# A nanobody on the helix and strand of a stress responsive barrel protein

The starting design is a 112-residue nanobody (VHH) that sits across a helix and a neighbouring strand of its target, a stress responsive alpha/beta barrel protein from Burkholderiales. All structures and binding effects described here are computed, not measured.

Target sequence: MFSHTVLLKFTRSDEDFFKQIRDYTERMRAECDGVKELHFVQNESSRSSGFTHGFITSFVDEAAHDRYQNVPVHIELKQYMMPHVSDLVVLDSTIS

Starting nanobody, numbered sequentially along the chain: EVQLVESGGGLVQAGGSLRLSCVASGIILENYIMAWYRQPPGNERDWVATIYLGDTFYADSVKGRFTVSRDNAKNTLYLQMNSLEPEDTATYYCWDPKTEIWGQGTLVTVSS

This is the structural model for those sequences.
């Protein structure tokens, strides 16, 4: 199993922005093979270091993660959201 | 202290090319989200391009004509502008969204 977790600081906080991101994640779940988990979540921790949201994703293997990174809907999501991201951090790990 | 210094602006004829530079100090650009914005005369600043690691993102108005890149050894952000048109006339700024620091800007004038 390959885990891909992304923490993000967004500079937008309006509901239309988050709704559009959630719509992208639904499309990605439907269109990508080998995705085990895919969640877009609000960071509920007081120890967040300012990271407001995250993607919690997991894949059957690293090859499935590589395919996910290159599907058109994922490219569209990054094009949409990246102008509104001030910082992000990624944890990628193979979990055996 | 974080400082961003743009250069490379000037007067160019339509169809021409320019390369803008943004030299950073006080931060290491390699691991940062960095952006180019432009402010046409009498208008608000518009987003142009964003770079994060090897990923690049562009406004629709510049896709296929502009390329953002980074030289990590020189801690410098670039904007290659090709096929310039008069509507590209603006002051161009590099911006660090994490620190909210702007550069001073460099003027690009595209003549017909």
């Amino acid at each position: 199993m390959f885990s891909h977790t992304v923490l993000l600081k967004f500079t937008r906080s309006d509901e239309d922005f988050f709704k559009q991101i959630r719509d992208y994640t639904e499309r990605m779940r439907a269109e990508c093979d080998g995705v085990k988990e895919l969640h877009f979540v609000q960071n509920e921790s007081s120890r967040s270091s300012g990271f407001t949201h995250g993607f919690i994703t997991s894949f059957v293997d690293e090859a499935a993660h590589d395919r996910y990174q290159n599907v058109p809907v994922h490219i569209e999501l990054k094009q949409y959201m990246m102008p509104h991201v001030s910082d992000l951090v990624v944890l990628d790990s193979t979990i055996s | 202290e974080v400082q961003l210094v743009e250069s490379g602006g000037g007067l160019v004829q339509a169809g021409g090319s320019l390369r803008l530079s943004c030299v950073a100090s006080g931060i290491i650009l390699e691991n940062y989200i960095m952006a180019w914005y432009r402010q046409p005369p009498g208008n608000e600043r518009d987003w142009v391009a964003t770079i994060y690691l090897g990923d690049t993102f562009y406004a629709d108005s510049v896709k296929g004509r502009f390329t953002v890149s980074r030289d990590n050894a020189k801690n410098t952000l670039y904007l290659q502008m090709n096929s310039l048109e008069p509507e590209d006339t603006a002051t161009y700024y590099c911006w660090d969204p994490k620190t909210e620091i702007w550069g001073q800007g460099t003027l690009v004038t595209v003549s017909s």

CDR2 covers the helix. Binder F57 lies against target K78, Q79 and M82, D55 forms a salt bridge with K78, Y58 makes a backbone hydrogen bond to Q79, and Y52 spans M82 and the strand residue L88. Framework W47 rests on the target's loop at P83. Along the strand, I33 of CDR1 touches target V85, S86 and D87, while in CDR3, P97 meets S86 and K98 lies against D87 in another salt bridge.

Each design is made from, and compared with, the best one so far, called the parent. Mutations always refer to the binder.

## The CDR loops across helix and strand

With I33->P and Y58->G, predicted binding falls far below that of the parent, and the nanobody can no longer be placed reliably. Proline replaces the branched side chain that covered target V85, S86 and D87, and it constrains the backbone. Glycine could still make a backbone hydrogen bond to Q79, but may leave that segment too flexible. Either mutation could be responsible.

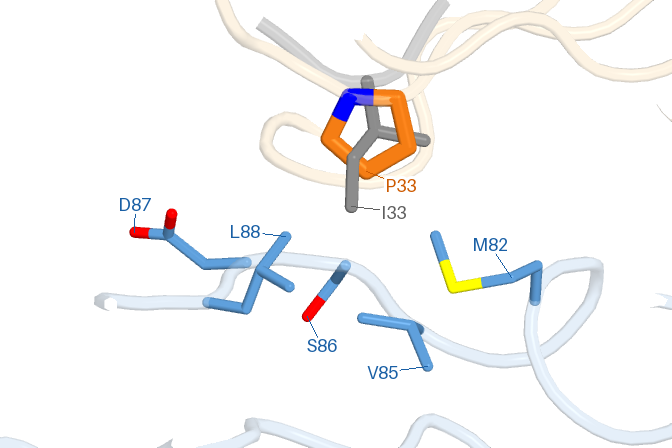
I33->P beside target M82 and V85 to L88, with the old side chain gray, the new one orange and target residues blue. The close-ups each come from a single predicted structure, whose polar contacts are dashed; only those that persist from model to model count as bonds in the text.

Computation places the design with Y52->E, F57->Y and K98->N far below the parent, with no dependable binding geometry. Glutamate puts a charge where an aromatic ring met the nonpolar target residues M82 and L88, and asparagine cannot form a salt bridge with D87. Both look costlier than adding a hydroxyl to the ring on the helix, though this design does not separate them.

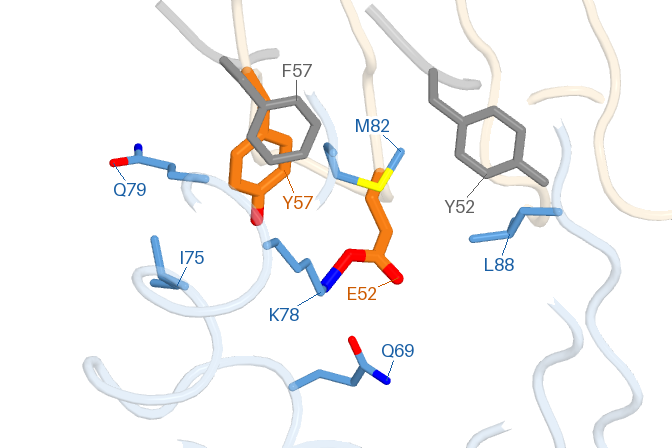
F57->Y and Y52->E with target Q69, I75, K78, Q79, M82 and L88.

Predicted engagement by the I33->W, Y52->V and D55->E variant wanes sharply, and its position becomes uncertain. Tryptophan may crowd the target's strand, valine may be too short to reach M82 and L88, and glutamate moves the charge that paired with K78 farther out. The starting design remains the parent.

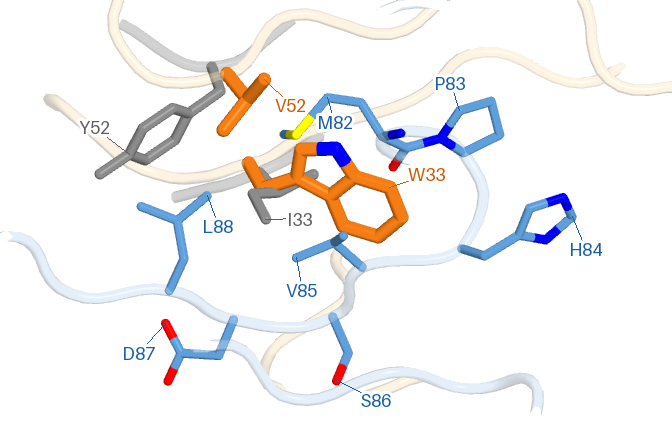
I33->W and Y52->V, laid onto the parent's pose, with target M82 to L88.

## The rim of the interface and the helix face

The next design carries T99->L, and binding rises in the model. Neither threonine nor leucine makes steady contact with the target from this CDR3 position, so contacts do not explain the gain. An indirect effect on the loop that presents P97 and K98 is possible. This design becomes the parent.

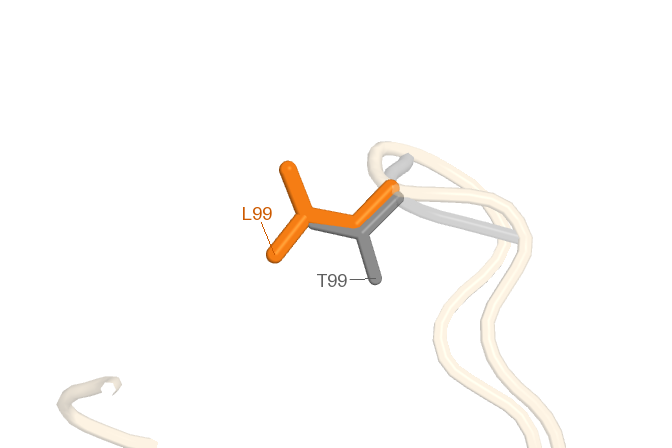
T99->L, with no target residue close enough to be drawn.

Y32->R and F57->Y together raise predicted binding, and both are carried forward. Position 32 in CDR1 has no lasting target contact before or after, but its neighbour I33 now reaches target L88. Y57 covers K78, Q79 and M82 as phenylalanine did. The gain cannot be assigned to either mutation, but the helix evidently tolerates tyrosine, which points to the other mutations as the trouble in the earlier design that contained it.

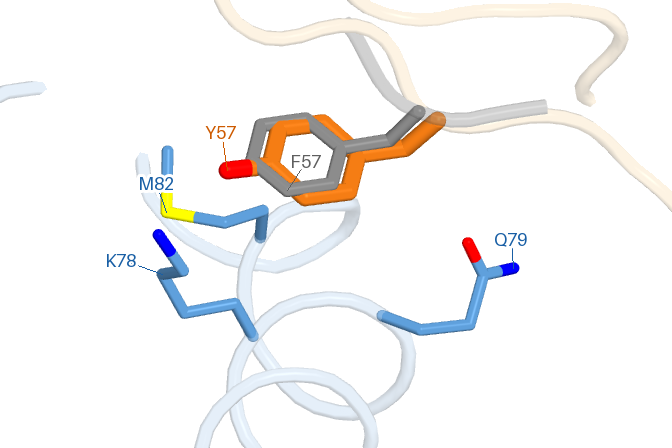
F57->Y against target K78, Q79 and M82.

Evaluated against the target, Y52->N with Y57->V is predicted to bind far more weakly than the parent, and no clear placement emerges. The pair removes the rings that covered target K78, Q79, M82 and L88. Methionine and the aliphatic stem of lysine both sit well against aromatic faces, and a small amide and a valine probably offer too little surface in their place.

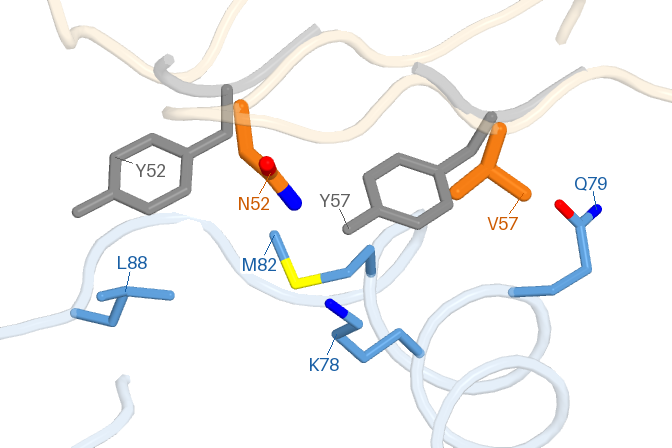
Y57->V and Y52->N, laid onto the parent's pose, with target K78, Q79, M82 and L88.

Modelled engagement strengthens with G54->D and E100->N, which pass into the new parent. In effect, a negative charge leaves CDR3 and one appears in CDR2. That might suit a target with K78 near CDR2 and D87 near CDR3, but neither position holds a steady contact before or after, so the explanation is speculative.

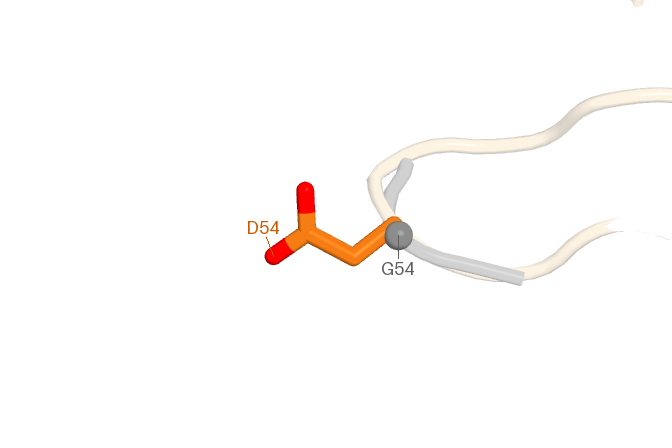
G54->D, with no target residue near enough to be shown.

## Around target K78 and S86

When D55->G and P97->V are tried, computed binding drops steeply, although the nanobody still has a defined place on the target. Glycine gives up the salt bridge with target K78. Valine touches S86 as proline did, but lacks the ring that restrains the CDR3 backbone. The lost charge pair is the visible change, yet a looser loop could matter as much or more.

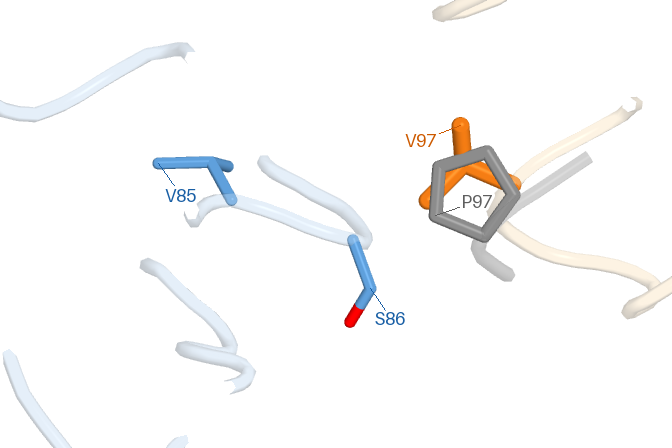
P97->V beside target V85 and S86.

Y52->N combined with P97->L leaves predicted binding far below the parent's, without a settled arrangement of the complex. Asparagine again replaces the ring over target M82 and L88, while leucine puts a larger, more mobile side chain at S86. Both positions have figured in earlier losses, but always alongside other mutations, so their separate costs remain unknown.

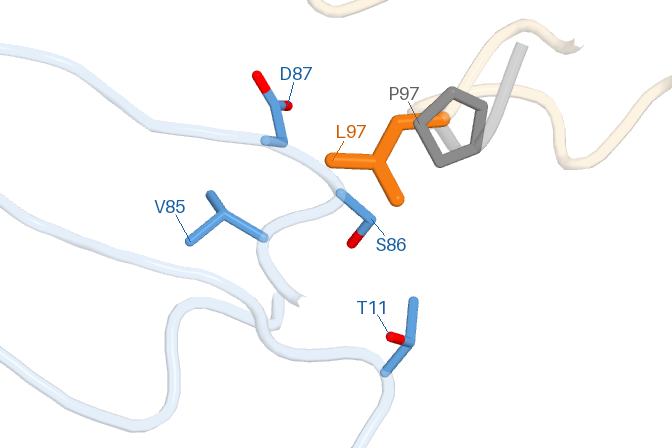
P97->L, laid onto the parent's pose, with target T11, V85, S86 and D87.

The calculation puts D55->L, made alone, below the parent. Leucine only grazes target K78, where aspartate formed a salt bridge, and binder Y52 loses its contact with M82. A nonpolar side chain seems a poor exchange for a polar one beside the lysine's charged tip. The loss is milder than with D55->G and P97->V together, hinting that the backbone changes in that design added a cost of their own.

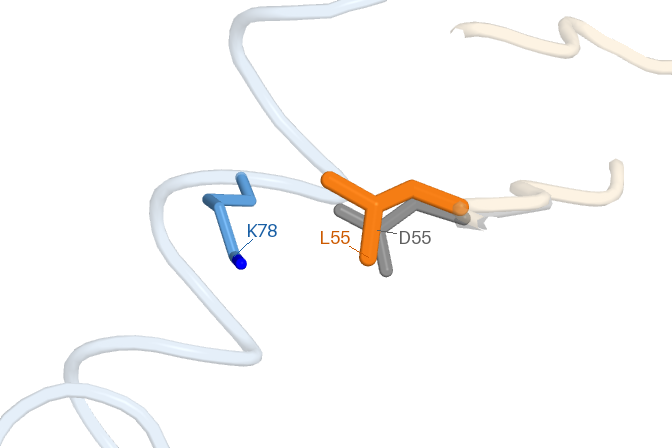
D55->L beside target K78.

With D55->N, Y57->W and Y58->H, predicted engagement intensifies, and all three are kept. N55 makes no steady target contact, so the salt bridge with K78 is dispensable in this setting. W57 lies on K78 and M82 but leaves Q79, while H58 preserves the backbone hydrogen bond to Q79. Elsewhere, binder Y52 loses M82 and W95 of CDR3 gains a contact with the target's loop residue T11. The broad indole may cover the helix well enough to offset the lost charge pair, though no mutation is isolated here.

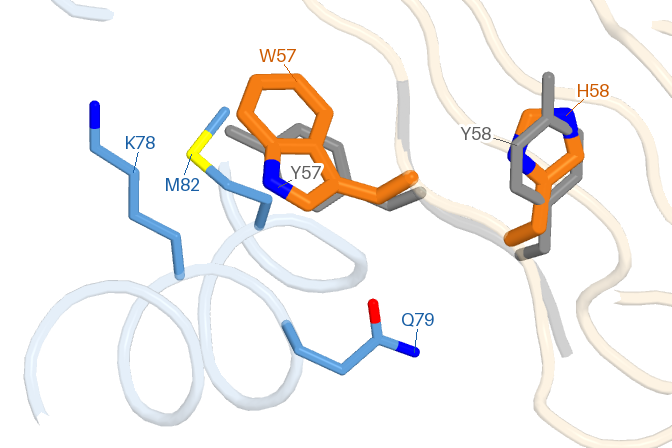
Y57->W and Y58->H with target K78, Q79 and M82.

## CDR3 on the strand, CDR2 on the helix

The following design has P97->H and K98->H; binding falls heavily in the model, and the nanobody's position is unresolved. A bulkier ring replaces the compact proline at target S86. Histidine is also shorter than lysine and mostly uncharged at neutral pH, making it a poor salt-bridge partner for D87.

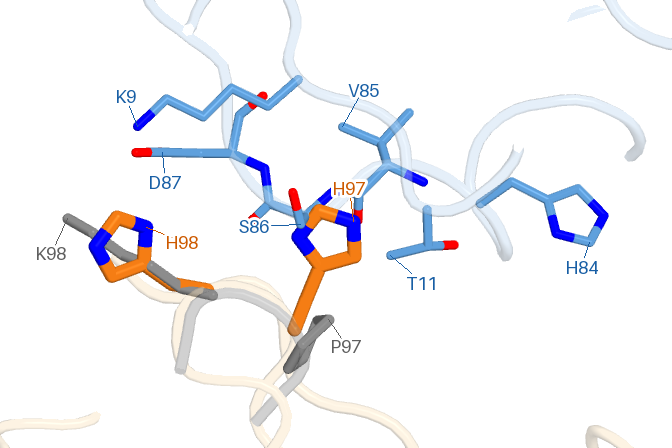
P97->H and K98->H, laid onto the parent's pose, with target K9, T11 and H84 to D87.

W57->F and H58->Y, which restore the starting residues while leaving N55, lower predicted binding. F57 touches target Q79 as well as K78 and M82, Y58 keeps the backbone hydrogen bond, and binder I33 and Y52 both gain contact with M82. These added contacts do not account for the decline. The comparison does show that the model prefers W57 and H58 as a pair in this background, perhaps for the larger ring on the helix.

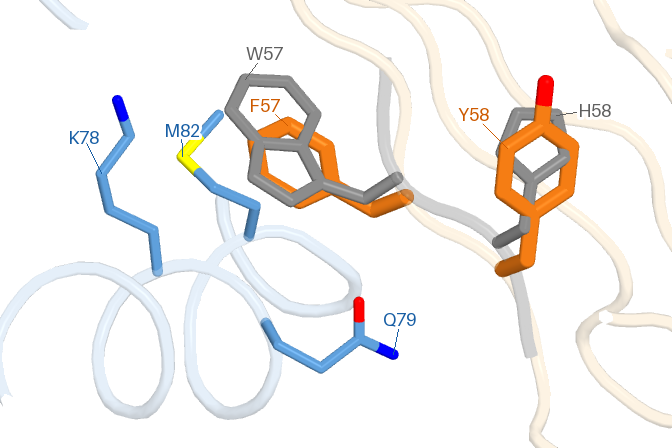
W57->F and H58->Y with target K78, Q79 and M82.

Computation ranks the design bearing I33->V, W95->Y and P97->R far beneath the parent and finds no trustworthy placement. Valine shortens the side chain that now lies on target V85, D87 and L88, tyrosine shrinks the ring at T11, and arginine brings length and charge to the site at S86. Any of these could spoil the fit along the strand and nearby loops.

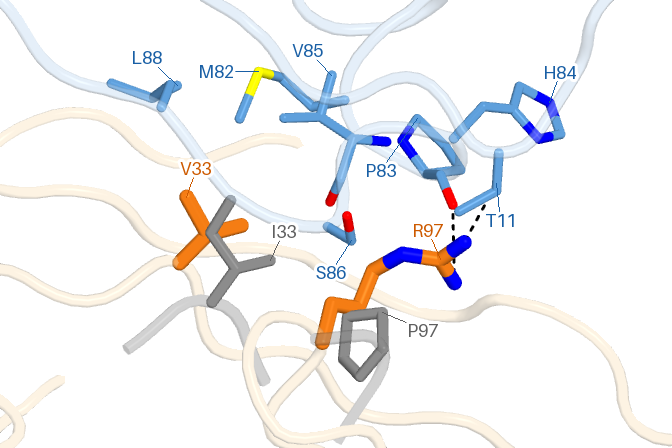
P97->R and I33->V with target T11, M82 to S86, and L88.

Expected engagement by the W57->D variant weakens greatly, and the complex loses its defined geometry. An acid might seem a natural partner for target K78, but it replaces a ring that covered both K78 and M82. Since phenylalanine, tyrosine and tryptophan all support a defined interface, this single mutation suggests that the site needs broad nonpolar surface more than an opposite charge.

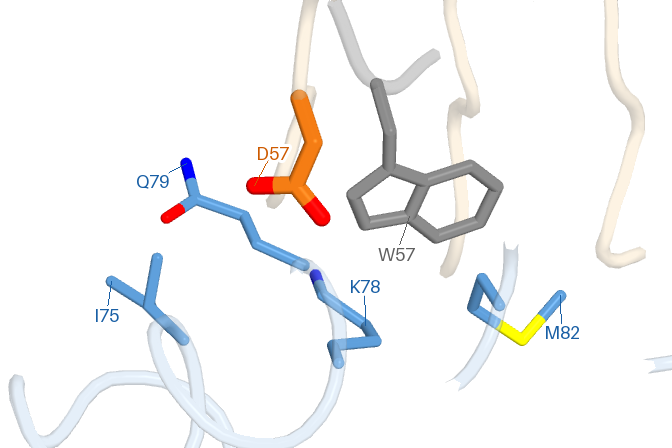
W57->D with target I75, K78, Q79 and M82.

With K98->L alone, modelled binding drops far below the parent's, and the nanobody has no convincing position on the target. Lysine both lay against target D87 and paired with its carboxylate. Leucine keeps a hydrocarbon chain but loses the charge, so the salt bridge appears to be an anchor. This agrees with the losses in designs that included asparagine or histidine here.

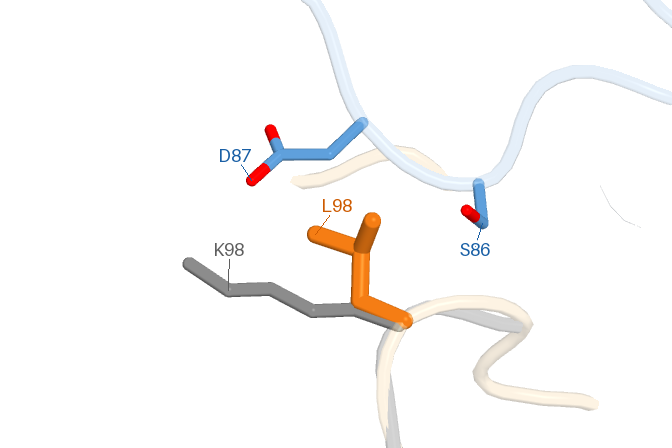
K98->L, laid onto the parent's pose, with target S86 and D87.

## What the target asks of a binder

The best design is the parent established by D55->N, Y57->W and Y58->H. Relative to the start it carries Y32->R, G54->D, D55->N, F57->W, Y58->H, T99->L and E100->N. It is predicted to bind far better than the starting design, and its interface is modelled with confidence.

Final sequence: EVQLVESGGGLVQAGGSLRLSCVASGIILENRIMAWYRQPPGNERDWVATIYLDNTWHADSVKGRFTVSRDNAKNTLYLQMNSLEPEDTATYYCWDPKLNIWGQGTLVTVSS

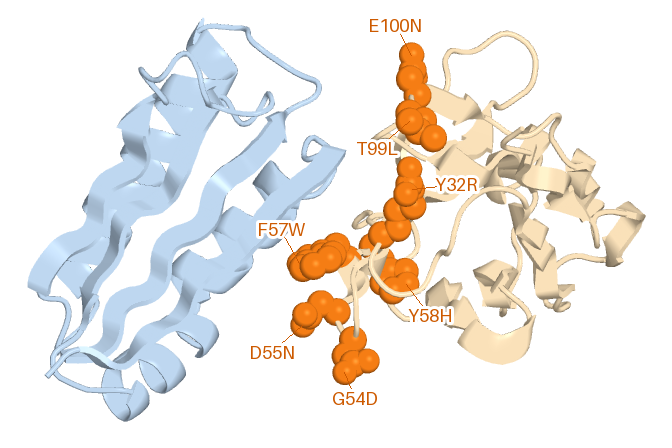
The whole final complex, with the target pale blue, the binder pale orange and side chains that differ from the start as orange spheres.

The predictions favor two anchors: an aromatic ring at binder position 57 over target K78 and M82, and a lysine at 98 paired with target D87. The preferred arrangement on the helix is W57 together with H58, whose hydrogen bond to Q79 comes from the backbone. Position 55 does well with polar aspartate or asparagine and need not form a salt bridge.

They also favor keeping the medium-sized aliphatic I33 on target V85, D87 and L88, the aromatic Y52 on L88, the compact P97 on S86 and W95 on T11, although these were only changed in combinations. W47 on target P83 was never varied. Mutations outside the contact surface can help, for reasons the contacts leave open.

The changes to avoid, according to the predictions, are an acid at 57, loss of the positive charge at 98, leucine at 55, and combinations that strip the rings from CDR2 or replace the proline beside the strand.